An arginine stood at the end of a short helical turn in the target, a viral HD domain-containing protein, next to a stretch rich in isoleucines. The binder was a 93-residue minibinder.

Target sequence: MTLSKLYALVATAFADVNDKGGHPYFEHCLAVLKGLPECADEATKQAALAHDIIEDIENGRDLLISNGMSLDAIQLVENVSKRPGESKEDYKARVKLDIRSVYIKMSDLRTNSDIRRLKGIGPKDIIRTIEYQAFYQELKEYAINYHNGN

Starting binder: SLSPEEQLEELREIFDENEDLLEKMLEGEEEEDEEDDEEESEISSEEMVALLRQLIKNQLNFYKDDYPDEIVEKVMKEGLKKVDKFAKRYAKQ

Folding the sequences together gives this model.
């Protein structure tokens, strides 16, 4: 799997999907990739671009495997993919299993929290955005402690 | 890379979008979207203002590593003043 081939795969998978602002959902996927630290490895970059495939695409895990994504990158996608019935606490713990998953989720949360995309929203969207920001800060603190040897 | 003036204008876009949101809230048109079926809550005007102040502060904290401190501080002061003016107008309704 190359990143260029993955671009095509993800863009095709979300071809008919738009975000709440009416933009192609692929733009969100690309923004999450671009929000990674510059030193991110190839598996992290691929998992960031594909981070919603397992959660949002029918048989998404099989789609990634059959197209040759490494098991390492697939595990990162699984770490950030919410599971049916999973508590918020368990999901947060799973994101923290790998520091690379933490950076992918931080980029996802920051992208979803961008106020420039909040035009015409109500109180529920504001509350959800604040929850995303709180989770981002929790992960940022975790990453700082991780690098300091905690 | 952006000039200081371009950085300031880019970050100010946040407040322009917040003003549109505040004006819609003053008009009072809220339709619940059933697709976002979460626990419904009625939010007082004071709670909404507190949420908007928190949102602005948190959003600018995301950008403080991307912009000079003086740019972030200026935009934050401007945004919080706008929310405070909104709070006074909303409380008079």
């Amino acid at each position: 799997m190359t990143l260029s081939k993955l671009y095509a795969l993800v863009a095709t998978a979300f071809a008919d999907v738009n975000d709440k602002g009416g933009h192609p959902y692929f733009e969100h996927c690309l923004a999450v990739l671009k929000g990674l630290p510059e030193c991110a490895d190839e598996a992290t970059k691929q998992a960031a671009l594909a981070h919603d495939i397992i959660e949002d695409i029918e048989n998404g895990r099989d789609l990634l495997i059959s197209n040759g994504m490494s098991l390492d990158a697939i595990q990162l996608v699984e770490n950030v993919s919410k599971r049916p019935g999973e508590s918020k606490e368990d999901y947060k713990a799973r994101v923290k299993l790998d520091i690379r998953s933490v950076y992918i989720k931080m980029s996802d949360l920051r992208t979803n929290s961008d106020i420039r995309r909040l035009k015409g929203i109500g109180p529920k969207d504001i509350i959800r955005t604040i929850e995303y920001q709180a989770f981002y800060q929790e992960l940022k603190e975790y990453a700082i402690n991780y690098h300091n040897g905690n | 890379s952006l000039s200081p003036e371009e950085q300031l204008e880019e970050l100010r876009e946040i407040f322009d979008e917040n003003e549109d949101l505040l004006e819609k809230m003053l008009e009072g048109e809220e339709e619940e979207d059933e697709e976002d079926d979460e626990e419904e809550s009625e939010i007082s005007s004071e709670e909404m203002v507190a949420l908007l102040r928190q949102l602005i502060k948190n959003q600018l904290n995301f950008y403080k590593d991307d912009y000079p401190d003086e740019i972030v501080e200026k935009v934050m002061k401007e945004g919080l003043k706008k929310v405070d003016k909104f709070a006074k107008r909303y409380a008079k309704q």

All structures and binding effects described here were computed, not measured.

## Design 1

The starting binder, which had no reliable placement on the target, received glutamate 32 to tryptophan, leucine 51 to valine and aspartate 66 to tyrosine. The edits seemed to diminish predicted affinity and were dropped. No dependable contacts emerged to explain why.

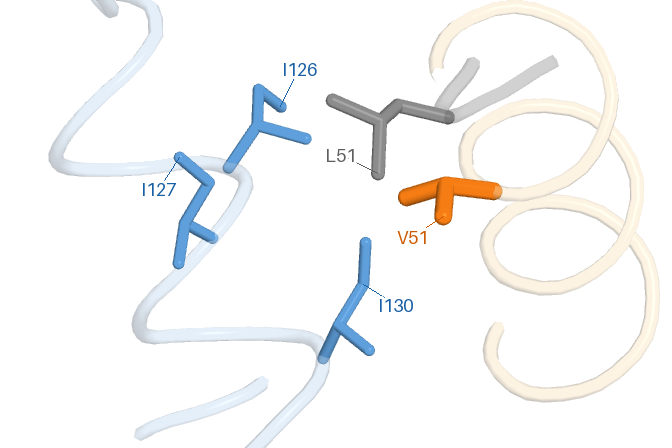
Leucine 51 to valine near target Ile126, Ile127 and Ile130, with the old side chain gray, the new orange and target residues blue. Here and below, any dashes link polar atoms that lie close in one sampled model; a bond that most other predictions lack is treated as absent in the text.

## Design 2

Next came isoleucine 14 to glycine and asparagine 18 to glutamine in helix 1, with isoleucine 43 to phenylalanine in the loop. Adding them was expected to make binding about the same. Placement stayed uncertain, and the start remained the working design.

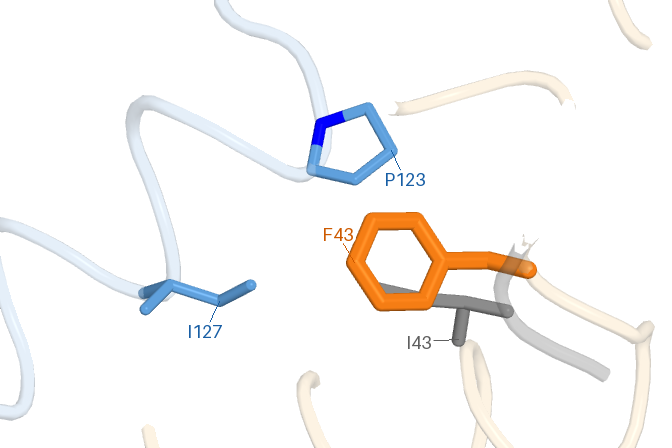
Isoleucine 43 to phenylalanine near target Pro123 and Ile127.

## Design 3

The edits were serine 41 to aspartate in the loop and leucine 55 to phenylalanine in helix 2. The binder was now predicted to bind far more readily, and this became the working design.

Phe55 settled among target Ile115, Ile126, Thr129 and Ile130, its backbone hydrogen-bonding to Gln133. Asp41 found no lasting partner, so the ring probably mattered more, filling a hydrophobic patch, though neither edit was tested alone.

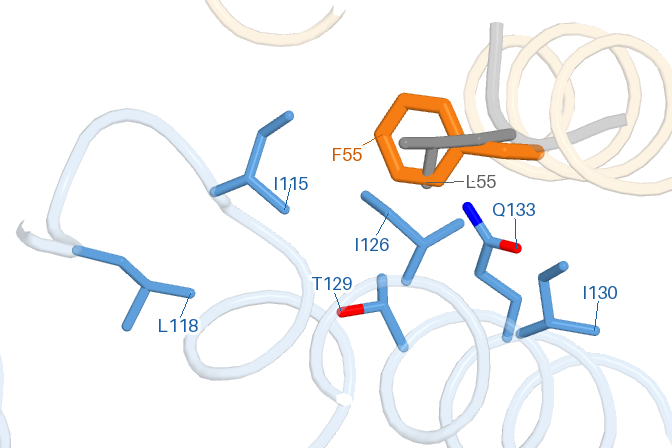
Leucine 55 to phenylalanine near target Ile115, Ile126, Thr129 and Ile130.

## Design 4

This design combined isoleucine 14 to valine, phenylalanine 55 to isoleucine and asparagine 61 to phenylalanine. The old residues had respectively grazed target Arg116, covered the isoleucine patch and rested on Gln137. Modelled affinity seemed to fall sharply, and the edits were discarded. The binder no longer had a clear placement, plausibly because isoleucine could not replace the broad ring.

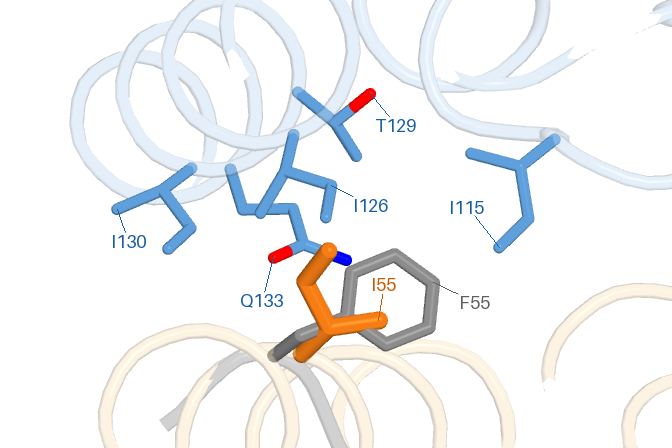
Phenylalanine 55 to isoleucine near target Ile115, Ile126 and Ile130.

## Design 5

The edits were asparagine 18 to tyrosine, phenylalanine 62 to aspartate and aspartate 66 to alanine. Asn18 had touched target Ile115; Phe62 had lain against target Arg110, Ser113, Gln133 and Tyr136; Asp66 had salt-bridged that arginine. Binding was expected to be much weaker, and the working design stood.

Tyr18 added target Arg116 and Asp62 took over the salt bridge, but the ring's packing vanished. A relocated charge pair apparently could not compensate.

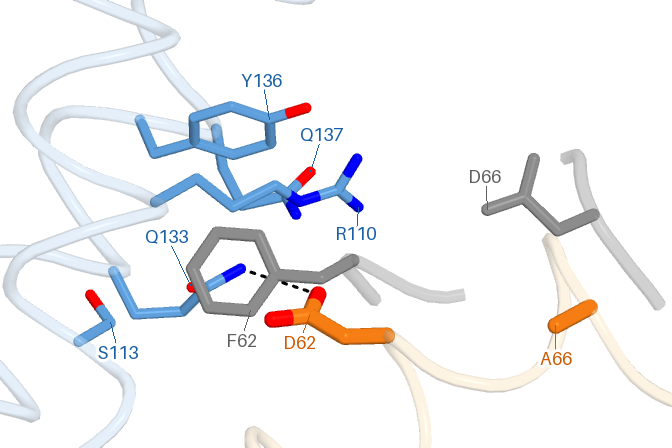
Phenylalanine 62 to aspartate and aspartate 66 to alanine near target Arg110 and Tyr136.

## Design 6

Helix 2 received leucine 52 to arginine, glutamine 59 to arginine and phenylalanine 62 to methionine. Leu52 had touched target Ile126, and Gln59 had hydrogen-bonded to target Gln133 and the Ser113 backbone. The binder was predicted to bind far less readily, so none was kept.

Met62 preserved the ring's partners, but Arg52 left Ile126 and Arg59 lost the Gln133 bond. Long, charged side chains probably suited these positions poorly.

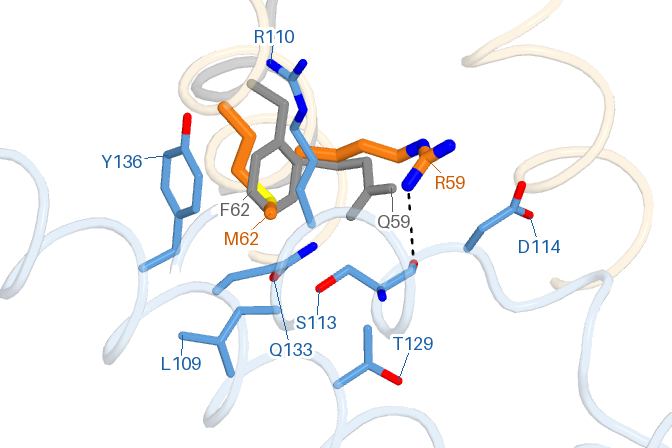
Phenylalanine 62 to methionine and glutamine 59 to arginine near target Ser113, Gln133 and Tyr136.

## Design 7

Helix 1 received asparagine 18 to histidine, leucine 21 to valine and glutamate 27 to aspartate. Asn18 and Leu21 had touched target Ile115, the leucine also reaching Arg116; Glu27 had no regular partner. The edits seemed to enhance predicted affinity, and all three entered the working design.

His18 hydrogen-bonded to target Asp114 while lying against Ile115 and Arg116, and Val21 met target Ile115 and Ile121. Either the new bond or the hydrophobic fit may have helped.

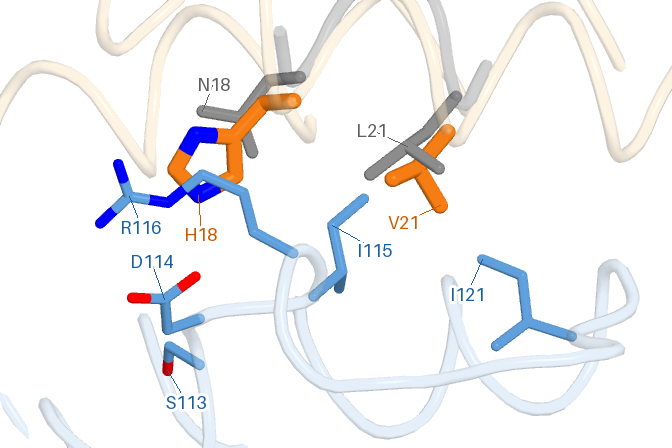
Asparagine 18 to histidine and leucine 21 to valine near target Asp114, Ile115, Arg116 and Ile121.

## Design 8

Glycine 28 to arginine and aspartate 33 to alanine altered loop positions without persistent target contacts. Adding them was expected to make little difference to binding, and neither was retained. Arg28 reached target Gly120 and hydrogen-bonded to the Ile121 backbone, gains perhaps offset by ordering a flexible loop.

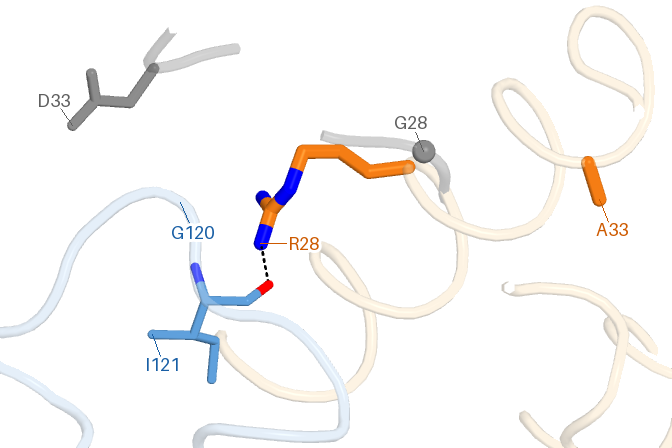
Glycine 28 to arginine and aspartate 33 to alanine, with target Gly120 and Ile121.

## Design 9

Methionine 25 to leucine came with glycine 79 to serine, off the interface in helix 3. Met25 had stretched across target Ile121, Gly122, Pro123 and Ile126. The modelled binder now bound far less readily and was set aside.

Its placement shifted, and Leu25 kept only Pro123. Branched leucine may have followed the target's loop poorly, or Ser79 may have disturbed the binder's fold.

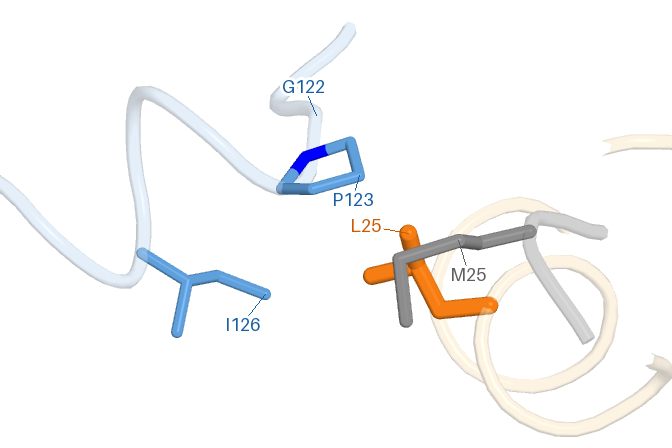
Methionine 25 to leucine near target Gly122, Pro123 and Ile126, with the old binder overlaid on the new pose.

## Design 10

The edits were histidine 18 to asparagine, at the hydrogen bond to target Asp114, and glutamine 54 to tryptophan, against target Ile130. They seemed to diminish computed affinity greatly and were dropped. No trustworthy placement remained. Since design 3 had docked with Asn18, tryptophan's bulk was the likelier cause.

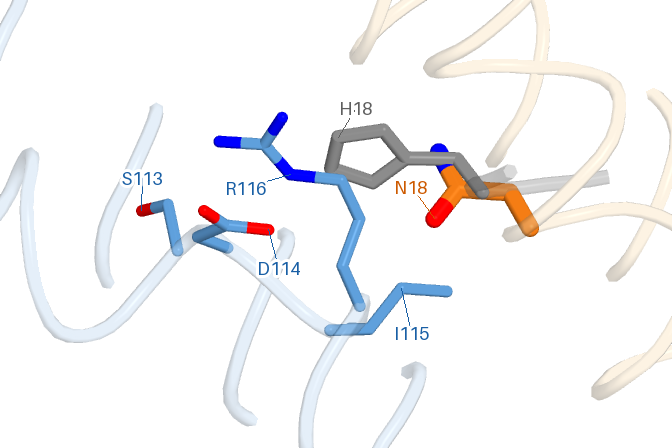
Histidine 18 to asparagine near target Asp114, Ile115 and Arg116.

## Design 11

Helix 2 received asparagine 58 to tyrosine, glutamine 59 to histidine and asparagine 61 to glutamine. The first two had hydrogen-bonded to target Gln133, and the third had touched Gln137. Binding was expected to be weaker, so the working design stayed.

His59 still bonded to Gln133, but Tyr58 and the Phe55 backbone did not, and the bond to target Ser113 disappeared. Tyrosine's added packing on target Ile130 apparently did not repay the thinner polar network.

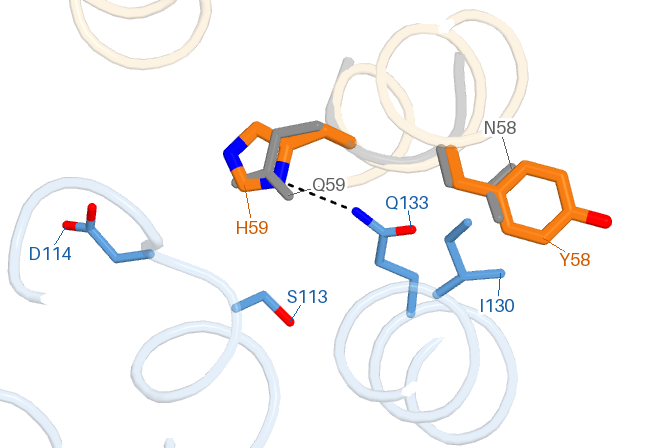
Asparagine 58 to tyrosine and glutamine 59 to histidine near target Ser113, Ile130 and Gln133.

## Design 12

This design combined glutamate 13 to arginine, isoleucine 43 to valine and glutamine 54 to glutamate. Glu13 had been free of the target, Ile43 had brushed its Pro123, and Gln54 had touched its Ile130. The binder was predicted to bind less readily and was not kept.

Glu54 still met Ile130, but Arg13 approached target Arg116, and binder Leu51 lost most of its packing. Charge repulsion and the looser fit may both have contributed.

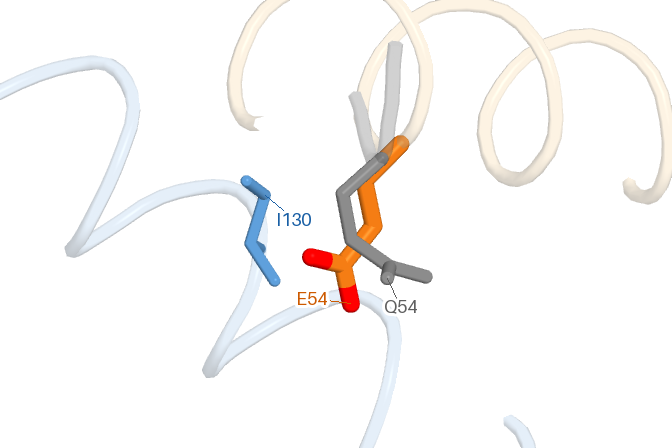
Glutamine 54 to glutamate near target Ile130.

## Design 13

Glutamine 54 to asparagine changed a neighbor of target Ile130, and phenylalanine 62 to asparagine replaced the ring beside target Arg110 and Tyr136. Predicted affinity seemed to drop steeply, and both were discarded.

Asn54 kept its contact. Asn62 held target Tyr136 and hydrogen-bonded to Gln137 but lost Arg110, Ser113 and Gln133, suggesting that a small polar group could not span this surface.

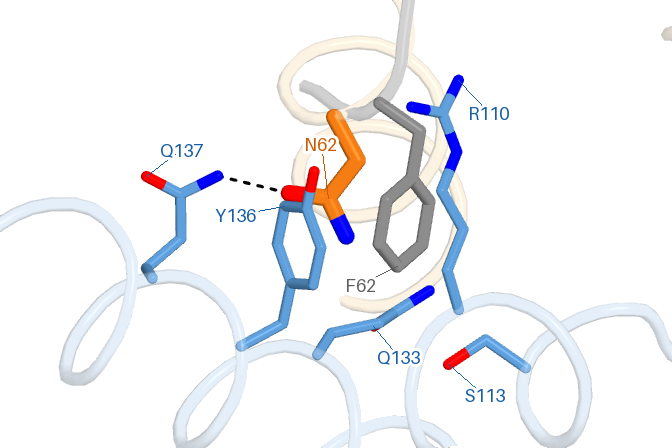
Phenylalanine 62 to asparagine near target Arg110, Tyr136 and Gln137.

## Design 14

The edits were histidine 18 to aspartate, opposite target Asp114, and phenylalanine 55 to glutamine, on the isoleucine patch. Adding them was expected to make binding far weaker, and neither was carried forward.

Asp18 salt-bridged target Arg116 but sat close to the like charge of Asp114. Gln55 touched only target Ile126, probably leaving much of the hydrophobic patch uncovered.

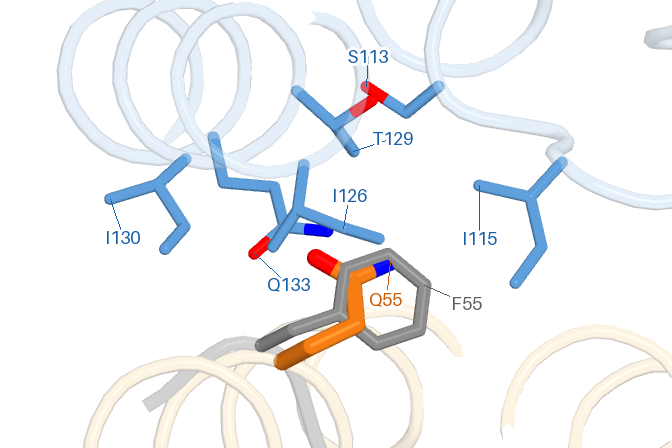
Phenylalanine 55 to glutamine near target Ile115, Ile126 and Ile130.

## Design 15

Methionine 25 to leucine, against the target's loop, returned with leucine 60 to alanine and lysine 64 to glutamate, both at unengaged positions. The modelled binder bound less readily, leaving the working design unchanged.

Glu64 gained a salt bridge to target Lys140, while Leu25 and Leu51 lost target Pro123. That lost packing, or reduced internal support from Ala60, may have outweighed the bridge.

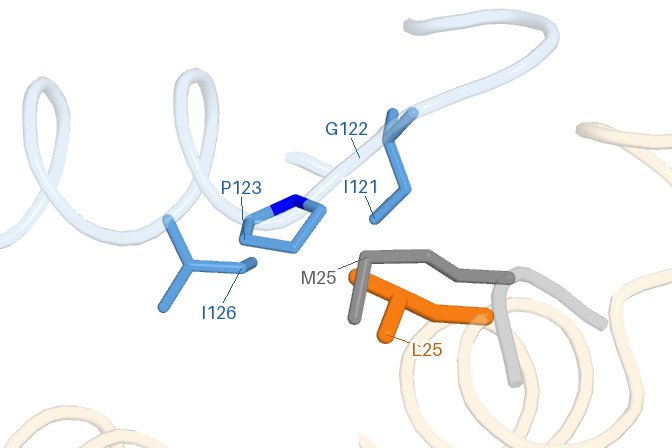
Methionine 25 to leucine near target Ile121, Pro123 and Ile126.

## Design 16

Histidine 18 to tyrosine and glutamine 59 to methionine replaced the hydrogen-bond partners of target Asp114, Ser113 and Gln133. The pair seemed to diminish computed affinity and was dropped. Tyr18 packed without bonding, and Met59 only skimmed Gln133, suggesting that bulk was no substitute for those bonds.

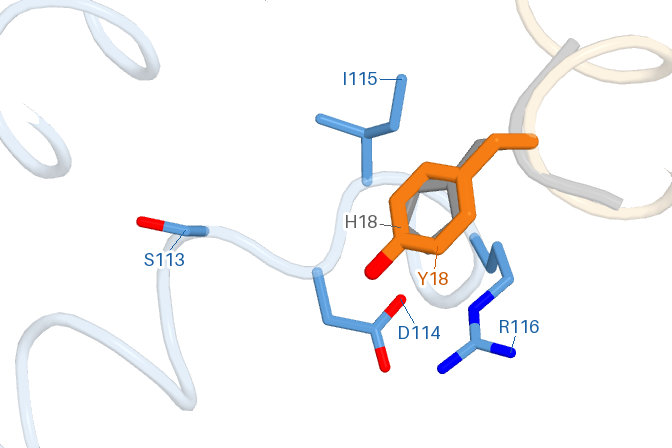
Histidine 18 to tyrosine near target Asp114, Ile115 and Arg116.

## Design 17

The edits were methionine 25 to leucine, leucine 26 to phenylalanine and phenylalanine 62 to leucine. Met25 and Phe62 had packed broadly on the target, whereas Leu26 had not engaged it. Binding was expected to be weaker, and none was retained.

Leu25 again missed target Pro123, and Leu62 kept target Arg110 and Tyr136 but lost Ser113 and Gln133. Both leucines probably lacked reach.

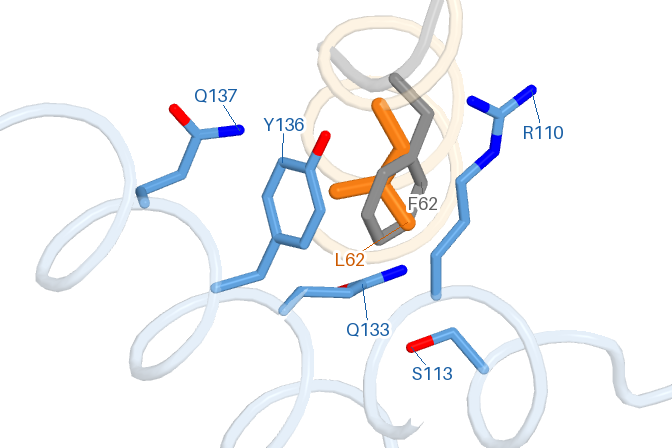
Phenylalanine 62 to leucine near target Arg110, Ser113, Gln133 and Tyr136.

## Design 18

Serine 45 to lysine, clear of the target, accompanied phenylalanine 55 to arginine, on the isoleucine patch. The binder was predicted to bind far less readily, and both were discarded.

Arg55 hydrogen-bonded to target Thr129 and the Ser113 backbone but lost Ile130. Burying a charge among isoleucines probably cost more than those bonds returned.

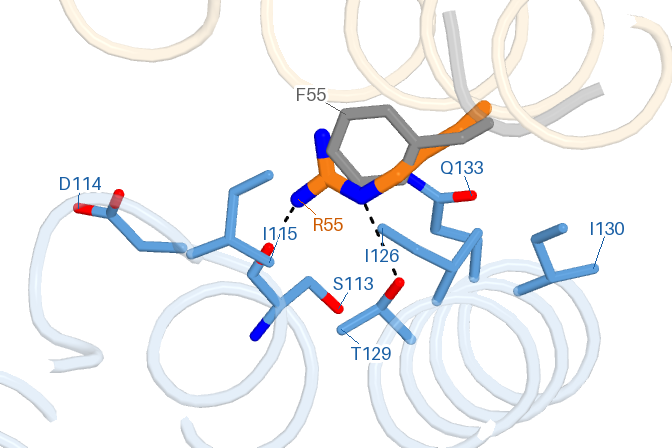
Phenylalanine 55 to arginine near target Ser113, Ile126, Thr129 and Ile130.

## The final design

Design 7 was best overall, with predicted binding far better than the start. It carried serine 41 to aspartate, leucine 55 to phenylalanine, asparagine 18 to histidine, leucine 21 to valine and glutamate 27 to aspartate.

Final binder: SLSPEEQLEELREIFDEHEDVLEKMLDGEEEEDEEDDEEEDEISSEEMVALLRQFIKNQLNFYKDDYPDEIVEKVMKEGLKKVDKFAKRYAKQ

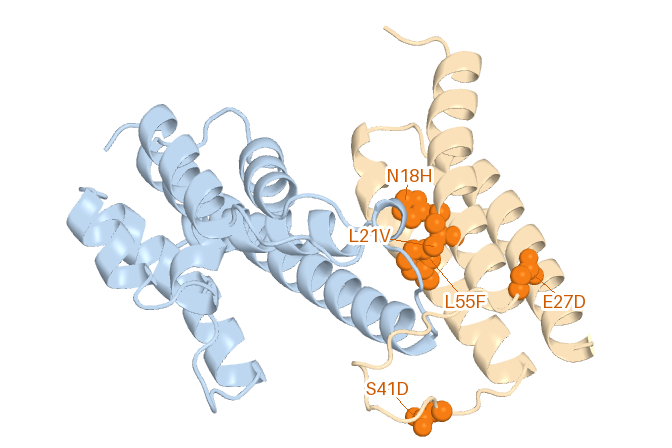
The final complex, with the target pale blue, the binder pale orange and side chains that differ from the start as orange spheres.

Because edits came in groups, individual preferences remained inferences. The predictions favored two phenylalanines on binder helix 2: Phe55 on the target's isoleucine patch, supported by Leu51, and Phe62 against target Arg110 and Tyr136. Between them, they favored the amides Asn58 and Gln59, bonding to target Gln133. On helix 1, they favored His18 for target Asp114, compact Val21 for target Ile115 and Ile121, and flexible Met25 across target Ile121 to Pro123. Acidic binder residues 17, 38, 65 and 66 paired with target Arg116, Lys124, Lys140 and Arg110, respectively.

The predictions disfavored designs with smaller, polar or charged replacements for either ring, leucine at 25, tryptophan at 54, lost hydrogen bonds at 18, 58 or 59, or like charges beside target Asp114 and Arg116.